The target was chorismate mutase from Lapidilactobacillus.

Target sequence: MLEQERAEIDQIDQQLMPLLAQRLQVGQRIAAVKHQHQLPLVDRRREAQVYEQIGQRVPAEQAEYVRTLYADILLVSKQYQARLIKAWQDEADGQSAPDADQSKLK

Starting binder: SEEVRELIERFLQTEEAQEILRRLDAEDADSLLDLLSVELSVRVRQGRAVSAEEIRELFEDHAEDIIAQARRRSGERFASQ

Co-folded model of the target and the binder:
Amino acid sequence: MLEQERAEIDQIDQQLMPLLAQRLQVGQRIAAVKHQHQLPLVDRRREAQVYEQIGQRVPAEQAEYVRTLYADILLVSKQYQARLIKAWQDEADGQSAPDADQSKLK
Amino acid sequence: SEEVRELIERFLQTEEAQEILRRLDAEDADSLLDLLSVELSVRVRQGRAVSAEEIRELFEDHAEDIIAQARRRSGERFASQ
């Protein structure tokens, strides 16, 4: 029961999962730009544009469900970018302990 | 930066910050603090003064997203306090 329907979902997921990973990889490049140019992490105007596009691209019946999925997609992307940017900021600021004695370890 | 860390540590002593942090698990709290740190670092590196009000607004804005996500994961939307 449901074997054909589950097979169709599996085919969708095989496309969707790599696209989500690719979206995060683009997010990594976006994070590098934000860090290099000291741009704000959050752009609420851009986020609003994404939500508006959902209403234009999906049937009205599913739009609110897709917006709920995108709330997490956008949040996870921001969290990923923040982690990268914070690591780069910490390296630039010299936040590491004084490792002047690092030569003693090797 | 040290300036950003001190700003965050000072803000975390407020009751407002503590109330929000008690609603989050450790991983979500760490994520929220990373978001705040990045936002404040941008402002500080631009030479901008950062007020306590601005820090609170940034913190609460990010916290709203994380709390909503946490409730969706746990189904707490249906749980009573």
């Amino acid at each position: 029961m449901l074997e054909q329907e589950r097979a169709e979902i599996d085919q969708i997921d095989q496309q969707l999962m790599p696209l989500l990973a690719q979206r995060l990889q683009v997010g990594q490049r976006i994070a590098a730009v934000k860090h290099q140019h000291q741009l704000p992490l959050v752009d609420r105007r851009r986020e609003a544009q994404v939500y508006e596009q959902i209403g234009q691209r999906v049937p009205a019946e599913q739009a609110e469900y897709v917006r709920t999925l995108y709330a997490d997609i956008l949040l996870v992307s921001k969290q990923y970018q923040a982690r990268l940017i914070k690591a780069w900021q910490d390296e630039a600021d010299g936040q590491s302990a004084p490792d002047a004695d690092q030569s003693k370890l090797k | 930066s040290e300036e950003v860390r001190e700003l965050i540590e000072r803000f975390l002593q407020t009751e407002e910050a503590q109330e929000i942090l008690r609603r989050l698990d450790a991983e979500d709290a760490d994520s929220l603090l990373d978001l705040l740190s990045v936002e404040l670092s941008v402002r500080v590196r631009q030479g901008r003064a950062v007020s306590a009000e601005e820090i609170r607004e940034l913190f609460e804005d990010h916290a709203e997203d994380i709390i909503a996500q946490a409730r969706r994961r746990s189904g707490e939307r249906f749980a009573s306090q």

Every structure and binding effect described here was computed, not measured.

Step 1 swapped Val42Tyr and Gln46Leu in the binder's third helix. Val42 had rested on target Leu39, and Gln46 had hydrogen-bonded to the backbone of target Gln38. Carrying both, the modelled complex appeared less stable than the starting one. Tyr42 lay against target Gln38 and Pro40, while Leu46 found no lasting partner. Leucine's side chain cannot hydrogen-bond, which may have contributed.

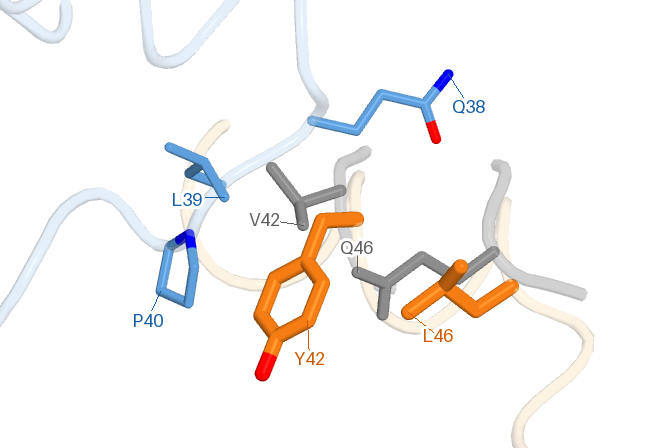
Val42Tyr and Gln46Leu near target Gln38, Leu39 and Pro40, with old side chains gray, new ones orange and target residues blue. These views use one predicted model apiece and draw its polar contacts as dashes; the text follows the consensus of the predictions, so the two can differ.

Step 2 swapped Gln69Tyr and Arg72Gln in the fourth helix. Gln69 had touched target Asp72 and Leu75, and Arg72 had formed a salt bridge with that aspartate. Our model estimated that the pair diminished binding. Tyr69 additionally reached target Val76, but neutral Gln72 only grazed the target, so the lost charge pairing was a plausible cost.

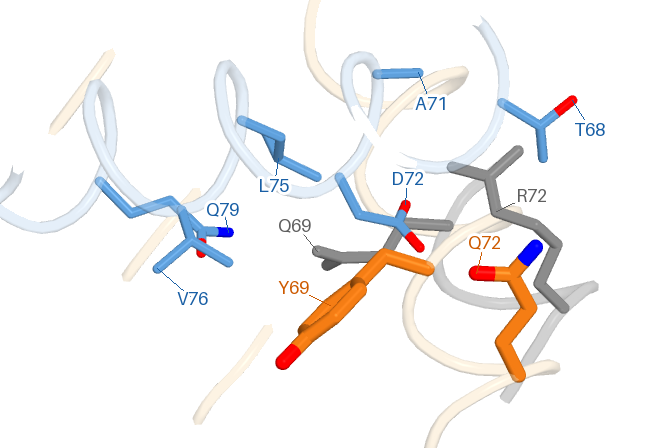
Gln69Tyr and Arg72Gln near target Asp72, Leu75 and Val76.

Step 3 combined Glu2Gln, Glu39Met and Gln69Ile. Glu2 had no steady contact, Glu39 had touched target Val42, and Gln69 had met target Asp72 and Leu75. The set was a predicted loss for binding. Met39 added target Leu41, Ile69 let go of target Leu75, and the binder shifted, losing its Ser31 hydrogen bond to target Gln79. No single swap could be blamed.

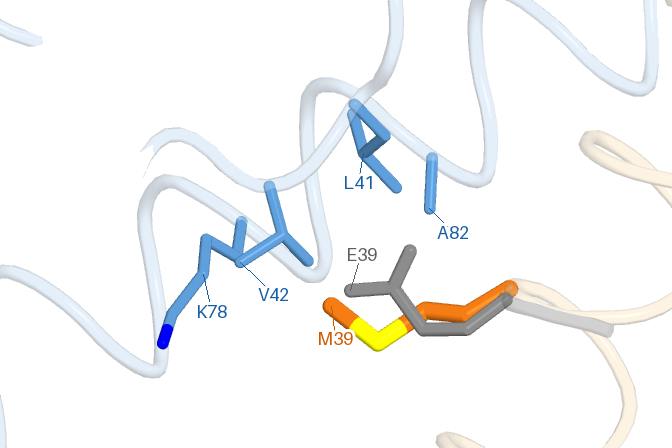
Glu39Met near target Leu41 and Val42, with the old binder laid onto the new pose.

Step 4 tried Glu39Val alone, replacing the glutamate beside target Val42. The modelled complex appeared less stable than the working design's. Val39 touched target Leu41 instead, and binder Asp65 lost its salt bridge to target Lys78. Hydrophobicity alone seemed not to suit this spot.

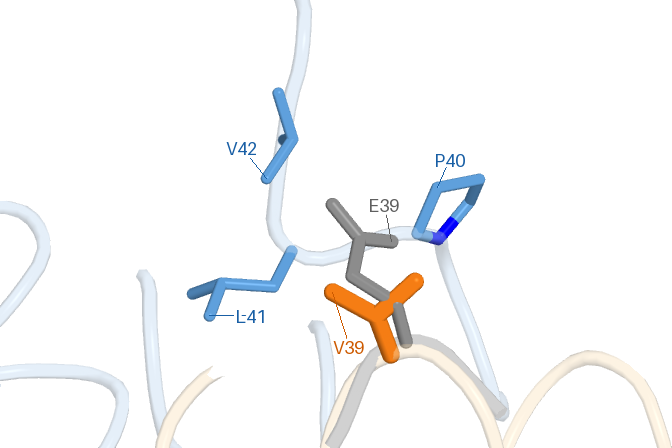
Glu39Val near target Pro40, Leu41 and Val42.

Step 5 reversed the charge next to target Val42 with Glu39Arg. Our model estimated that this sharply diminished binding. It could not place the binder reliably, leaving no contacts to interpret, though the result suggested a preference for the acid.

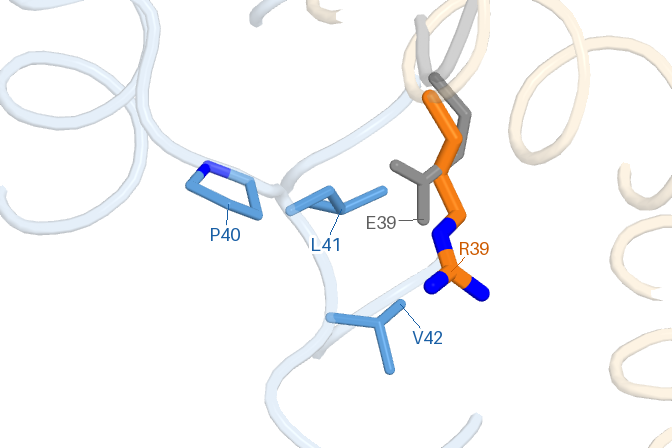
Glu39Arg near target Pro40, Leu41 and Val42.

Step 6 swapped Val38Ile, Ser41Leu and Val42Tyr. Val38 had nestled among target Leu41, Ala82, Ile85 and Lys86, Ser41 had brushed target Gln89, and Val42 had touched target Leu39. Together they were a predicted loss for binding. Ile38 kept the same partners, Leu41 leaned on target Gln89, and Tyr42 hydrogen-bonded to target His35. The binder shifted, perhaps to accommodate the added bulk.

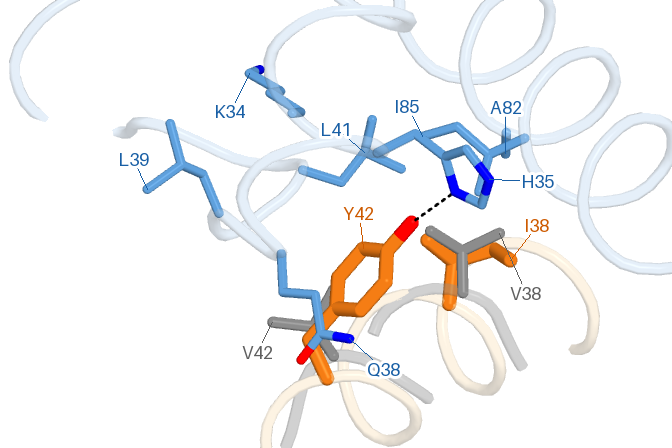
Val38Ile and Val42Tyr near target His35, Gln38, Leu41, Ala82 and Ile85.

Step 7 swapped Leu35Met and Val42Ala. Leu35 had lain against target Lys78, Gln79 and Ala82, and Val42 against target Leu39. With both, the modelled complex appeared more stable, and this became the working design. Met35 reached target Leu41, Ala42 touched target Gln38, and binder Glu39 gained a hydrogen bond to the backbone of target Leu41. Flexible methionine may have let the helix settle better against that loop.

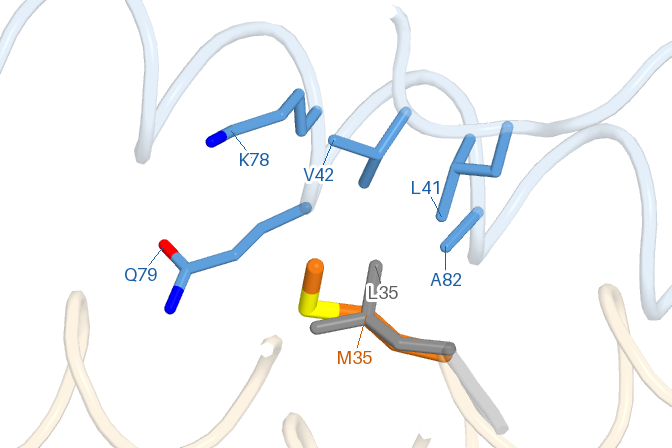
Leu35Met near target Leu41, Lys78, Gln79 and Ala82.

Step 8 made Glu39Gln. The glutamate now touched target Pro40 and Leu41 and hydrogen-bonded to the backbone of target Leu41 and Val42. Our model estimated that the swap greatly diminished binding. Gln39 kept only its contacts with target Leu41. A carboxylate can accept hydrogen bonds from neighbouring backbone NH groups through both oxygens, which probably explained why even a similarly shaped amide fell short.

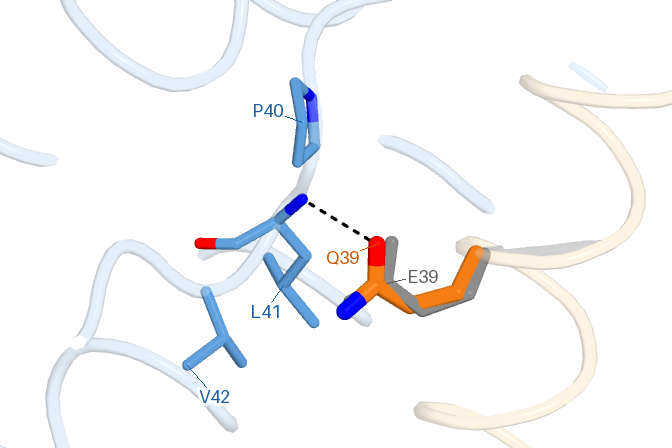
Glu39Gln near target Pro40, Leu41 and Val42.

Step 9 made Arg45Gly, removing a side chain that had touched target Gln38 and Gln89 and formed a salt bridge with target Asp93. The swap was predicted to be about binding-neutral and was not kept. Gly45 merely grazed target Gln38, while binder Val38 regained target Leu41. The bridge apparently added little, perhaps because water competed for its charges.

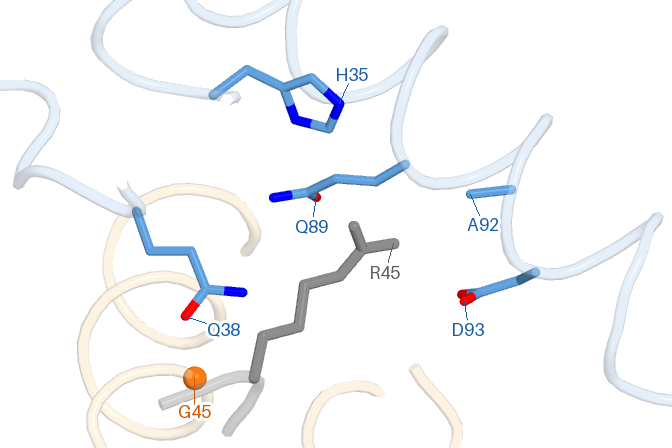
Arg45Gly near target Gln38, Gln89 and Asp93.

Step 10 reverted the alanine beside target Gln38 with Ala42Val. The modelled complex appeared about as stable as the working design's, and alanine stayed. Val42 touched target Gln38 and Leu39. Since either small residue served, Met35 probably accounted for the gain in step 7.

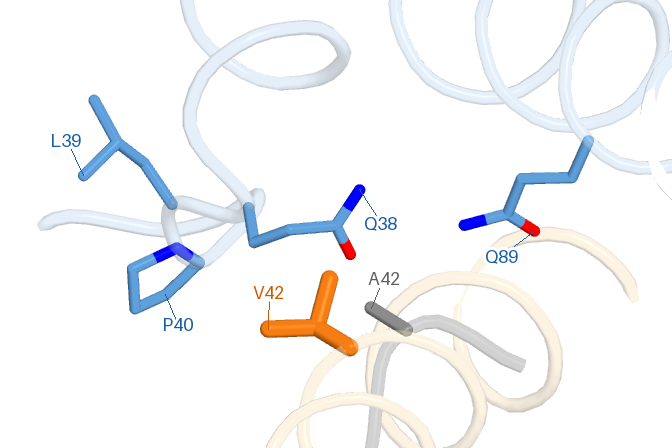
Ala42Val near target Gln38, Leu39 and Pro40.

Step 11 combined Ser31Ala, Ser41Asn and Arg45Tyr. Ser31 had hydrogen-bonded to target Gln79, Ser41 had skimmed target Gln38 and Gln89, and Arg45 had paired with target Asp93. Our model estimated that the set diminished binding. Asn41 and Tyr45 hydrogen-bonded to target Gln89 and Asp93 respectively, but Ala31 could only rest on target Gln79. With Arg45 seemingly dispensable, the missing serine hydroxyl was one suspect.

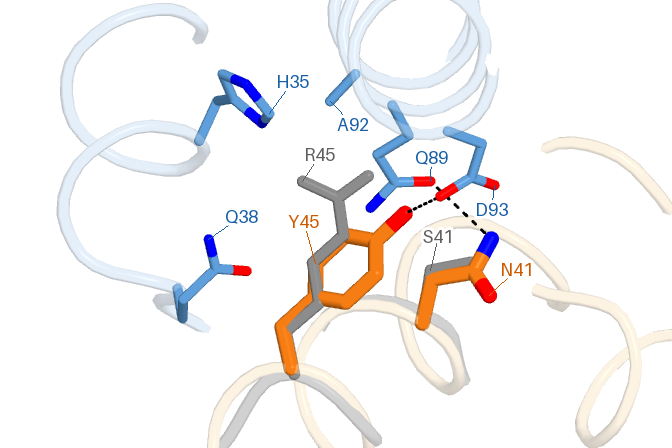
Arg45Tyr and Ser41Asn near target Gln38, Gln89 and Asp93.

Step 12 swapped Arg45Ser and Arg72His, whose arginines had bridged to target Asp93 and Asp72 respectively. The pair was a predicted loss for binding. Ser45 hydrogen-bonded to target Gln38, and His72 lay on target Thr68. Given step 9, the broken bridge to target Asp72 seemed the likelier cause.

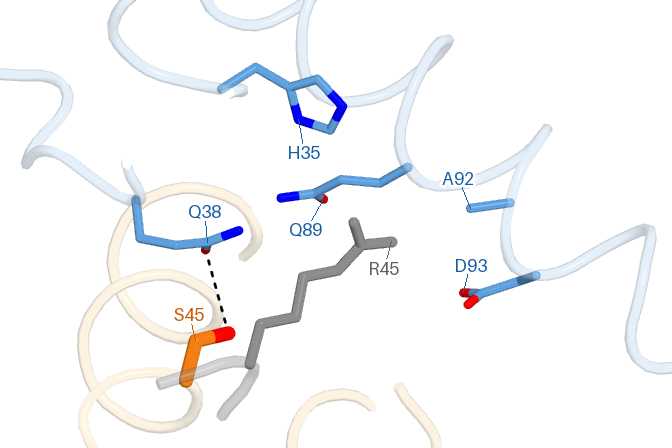
Arg45Ser near target Gln38, Gln89 and Asp93.

Step 13 combined Asp34Ile, Asp65Glu and Ile66Val. Asp34 had touched target Lys86, Asp65 had bridged to target Arg44 and Lys78 despite the like charge of nearby target Glu47, and both Asp65 and Ile66 had met target Leu75. The modelled complex appeared more stable, and all were carried forward. Ile34 spread over target Ala82, Arg83 and Lys86, Glu65 kept the bridges, and Val66 made only light contact. Binder Asp30 also paired with target Arg83. Isoleucine's cover of the alanine and the aliphatic stems of the basic residues may have helped, but was never tested alone.

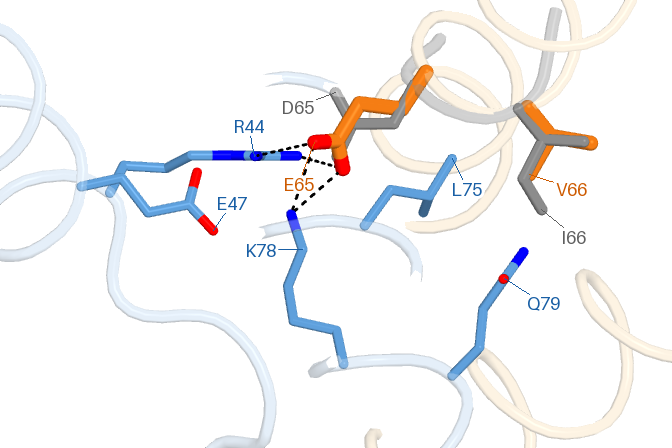
Asp65Glu and Ile66Val near target Arg44, Glu47, Leu75 and Lys78.

Step 14 made His62Leu, where the histidine had rested on target Val42. Our model estimated that this boosted binding, and it joined the working design. Leu62 hardly touched target Val42 and Arg44, but binder Met35 gained target Lys78 and Ala82. The benefit may have been indirect, through better seating of the helices.

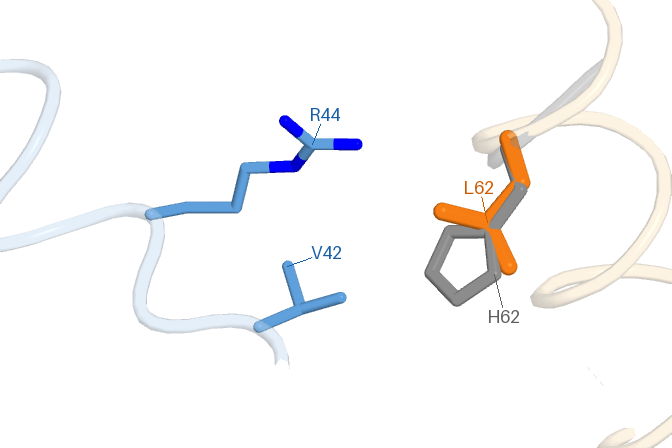
His62Leu near target Val42 and Arg44.

Step 15 made Glu27Asp, shortening a side chain that had only brushed target Arg83. The swap was about binding-neutral in the prediction and was dropped. Asp27 had no steady contact, consistent with a peripheral position.

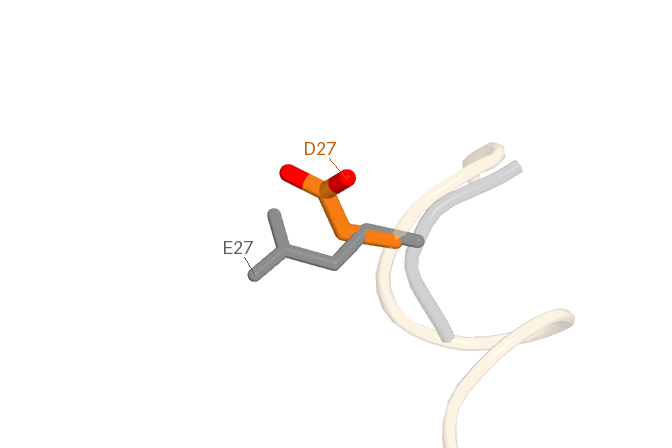
Glu27Asp, with no target residue close enough to draw.

Step 16 swapped Val38Glu and Glu65Pro. Val38 had sat among target Leu41, Ala82, Ile85 and Lys86, and Glu65 had bridged to target Arg44 and Lys78. The modelled complex appeared far less stable than the working design's. Glu38 lost target Leu41 and put a charge on a largely hydrophobic patch, while Pro65 gave up the bridges and probably strained its helix. Either could have been costly.

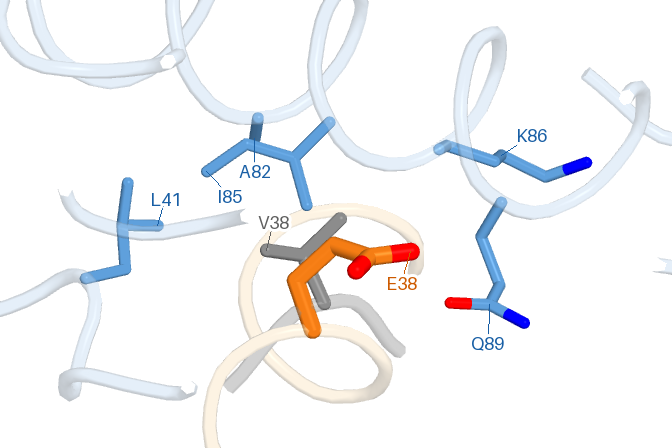
Val38Glu near target Leu41, Ala82, Ile85 and Lys86.

Step 17 combined Met35Ile, Ala42Tyr and Ile67Leu. Met35 had spanned target Leu41, Leu75, Lys78, Gln79 and Ala82, Ala42 had grazed target Gln38 and Leu39, and Ile67 had no steady contact. Our model estimated that the set diminished binding. Ile35 retained only target Gln79 and Ala82, and Leu67 stayed off the target. Tyr42 made broader contact, but binder Gln46 lost its backbone hydrogen bond to target Gln38. Shorter reach at 35 and crowding at 42 were both plausible causes.

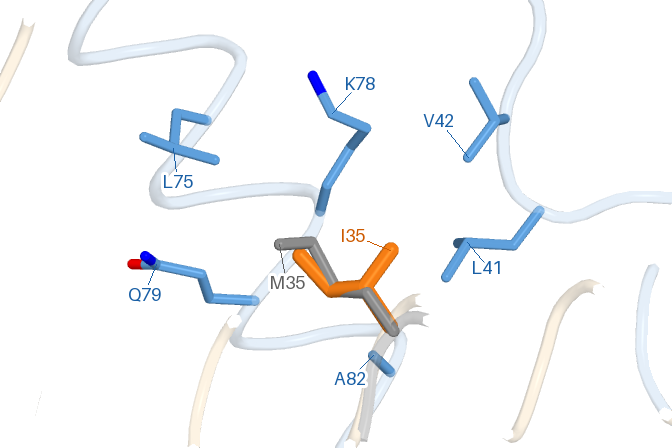
Met35Ile near target Leu41, Leu75, Lys78, Gln79 and Ala82.

Step 18 swapped Ser37His and Arg72Phe. Ser37 had skimmed target Lys86, and Arg72 had paired with target Asp72. The combination was a predicted loss for binding. His37 rested on target Lys86 and Phe72 on target Thr68. Binder Arg73 took over the salt bridge, apparently without making up for the changes.

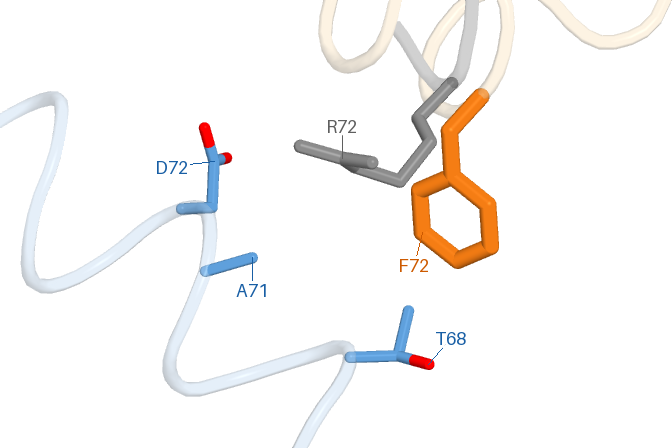
Arg72Phe near target Thr68, Ala71 and Asp72.

The best design was the one from step 14, carrying Asp34Ile, Leu35Met, Val42Ala, His62Leu, Asp65Glu and Ile66Val. It was predicted to bind far better than the start, with a confidently modelled interface.

Final binder: SEEVRELIERFLQTEEAQEILRRLDAEDADSLLIMLSVELSARVRQGRAVSAEEIRELFEDLAEEVIAQARRRSGERFASQ

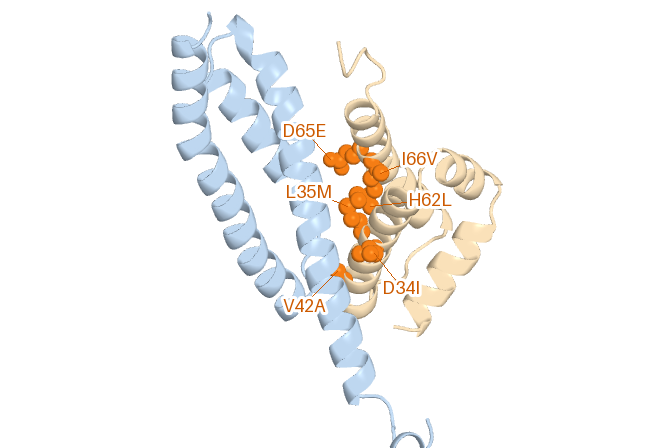
The final complex, with the target pale blue, the binder pale orange and side chains that differ from the start as orange spheres.

For this target, the predictions favored a hydrophobic centre on the binder's third helix: Ile34, a long, flexible Met35 and a compact Val38, together covering target Leu41, Leu75, Ala82 and Ile85. The clearest requirement was binder Glu39, hydrogen-bonding to the loop backbone at target Leu41 and Val42. Leucine was preferred to histidine at binder position 62, and alanine or valine served at 42.

Around that centre, the favored designs kept acids at binder positions 61 and 65 facing target Arg44, with the latter also reaching target Lys78. They also kept binder Arg72 opposite target Asp72 and hydrogen bonds from binder Ser31 and Gln46, although none of these was tested alone. Binder Arg45 and Glu27 tolerated change. The predictions argued most directly against replacing Glu39 and, through combined swaps, against tyrosine at binder position 42, a charge at 38, proline at 65 and giving up Arg72.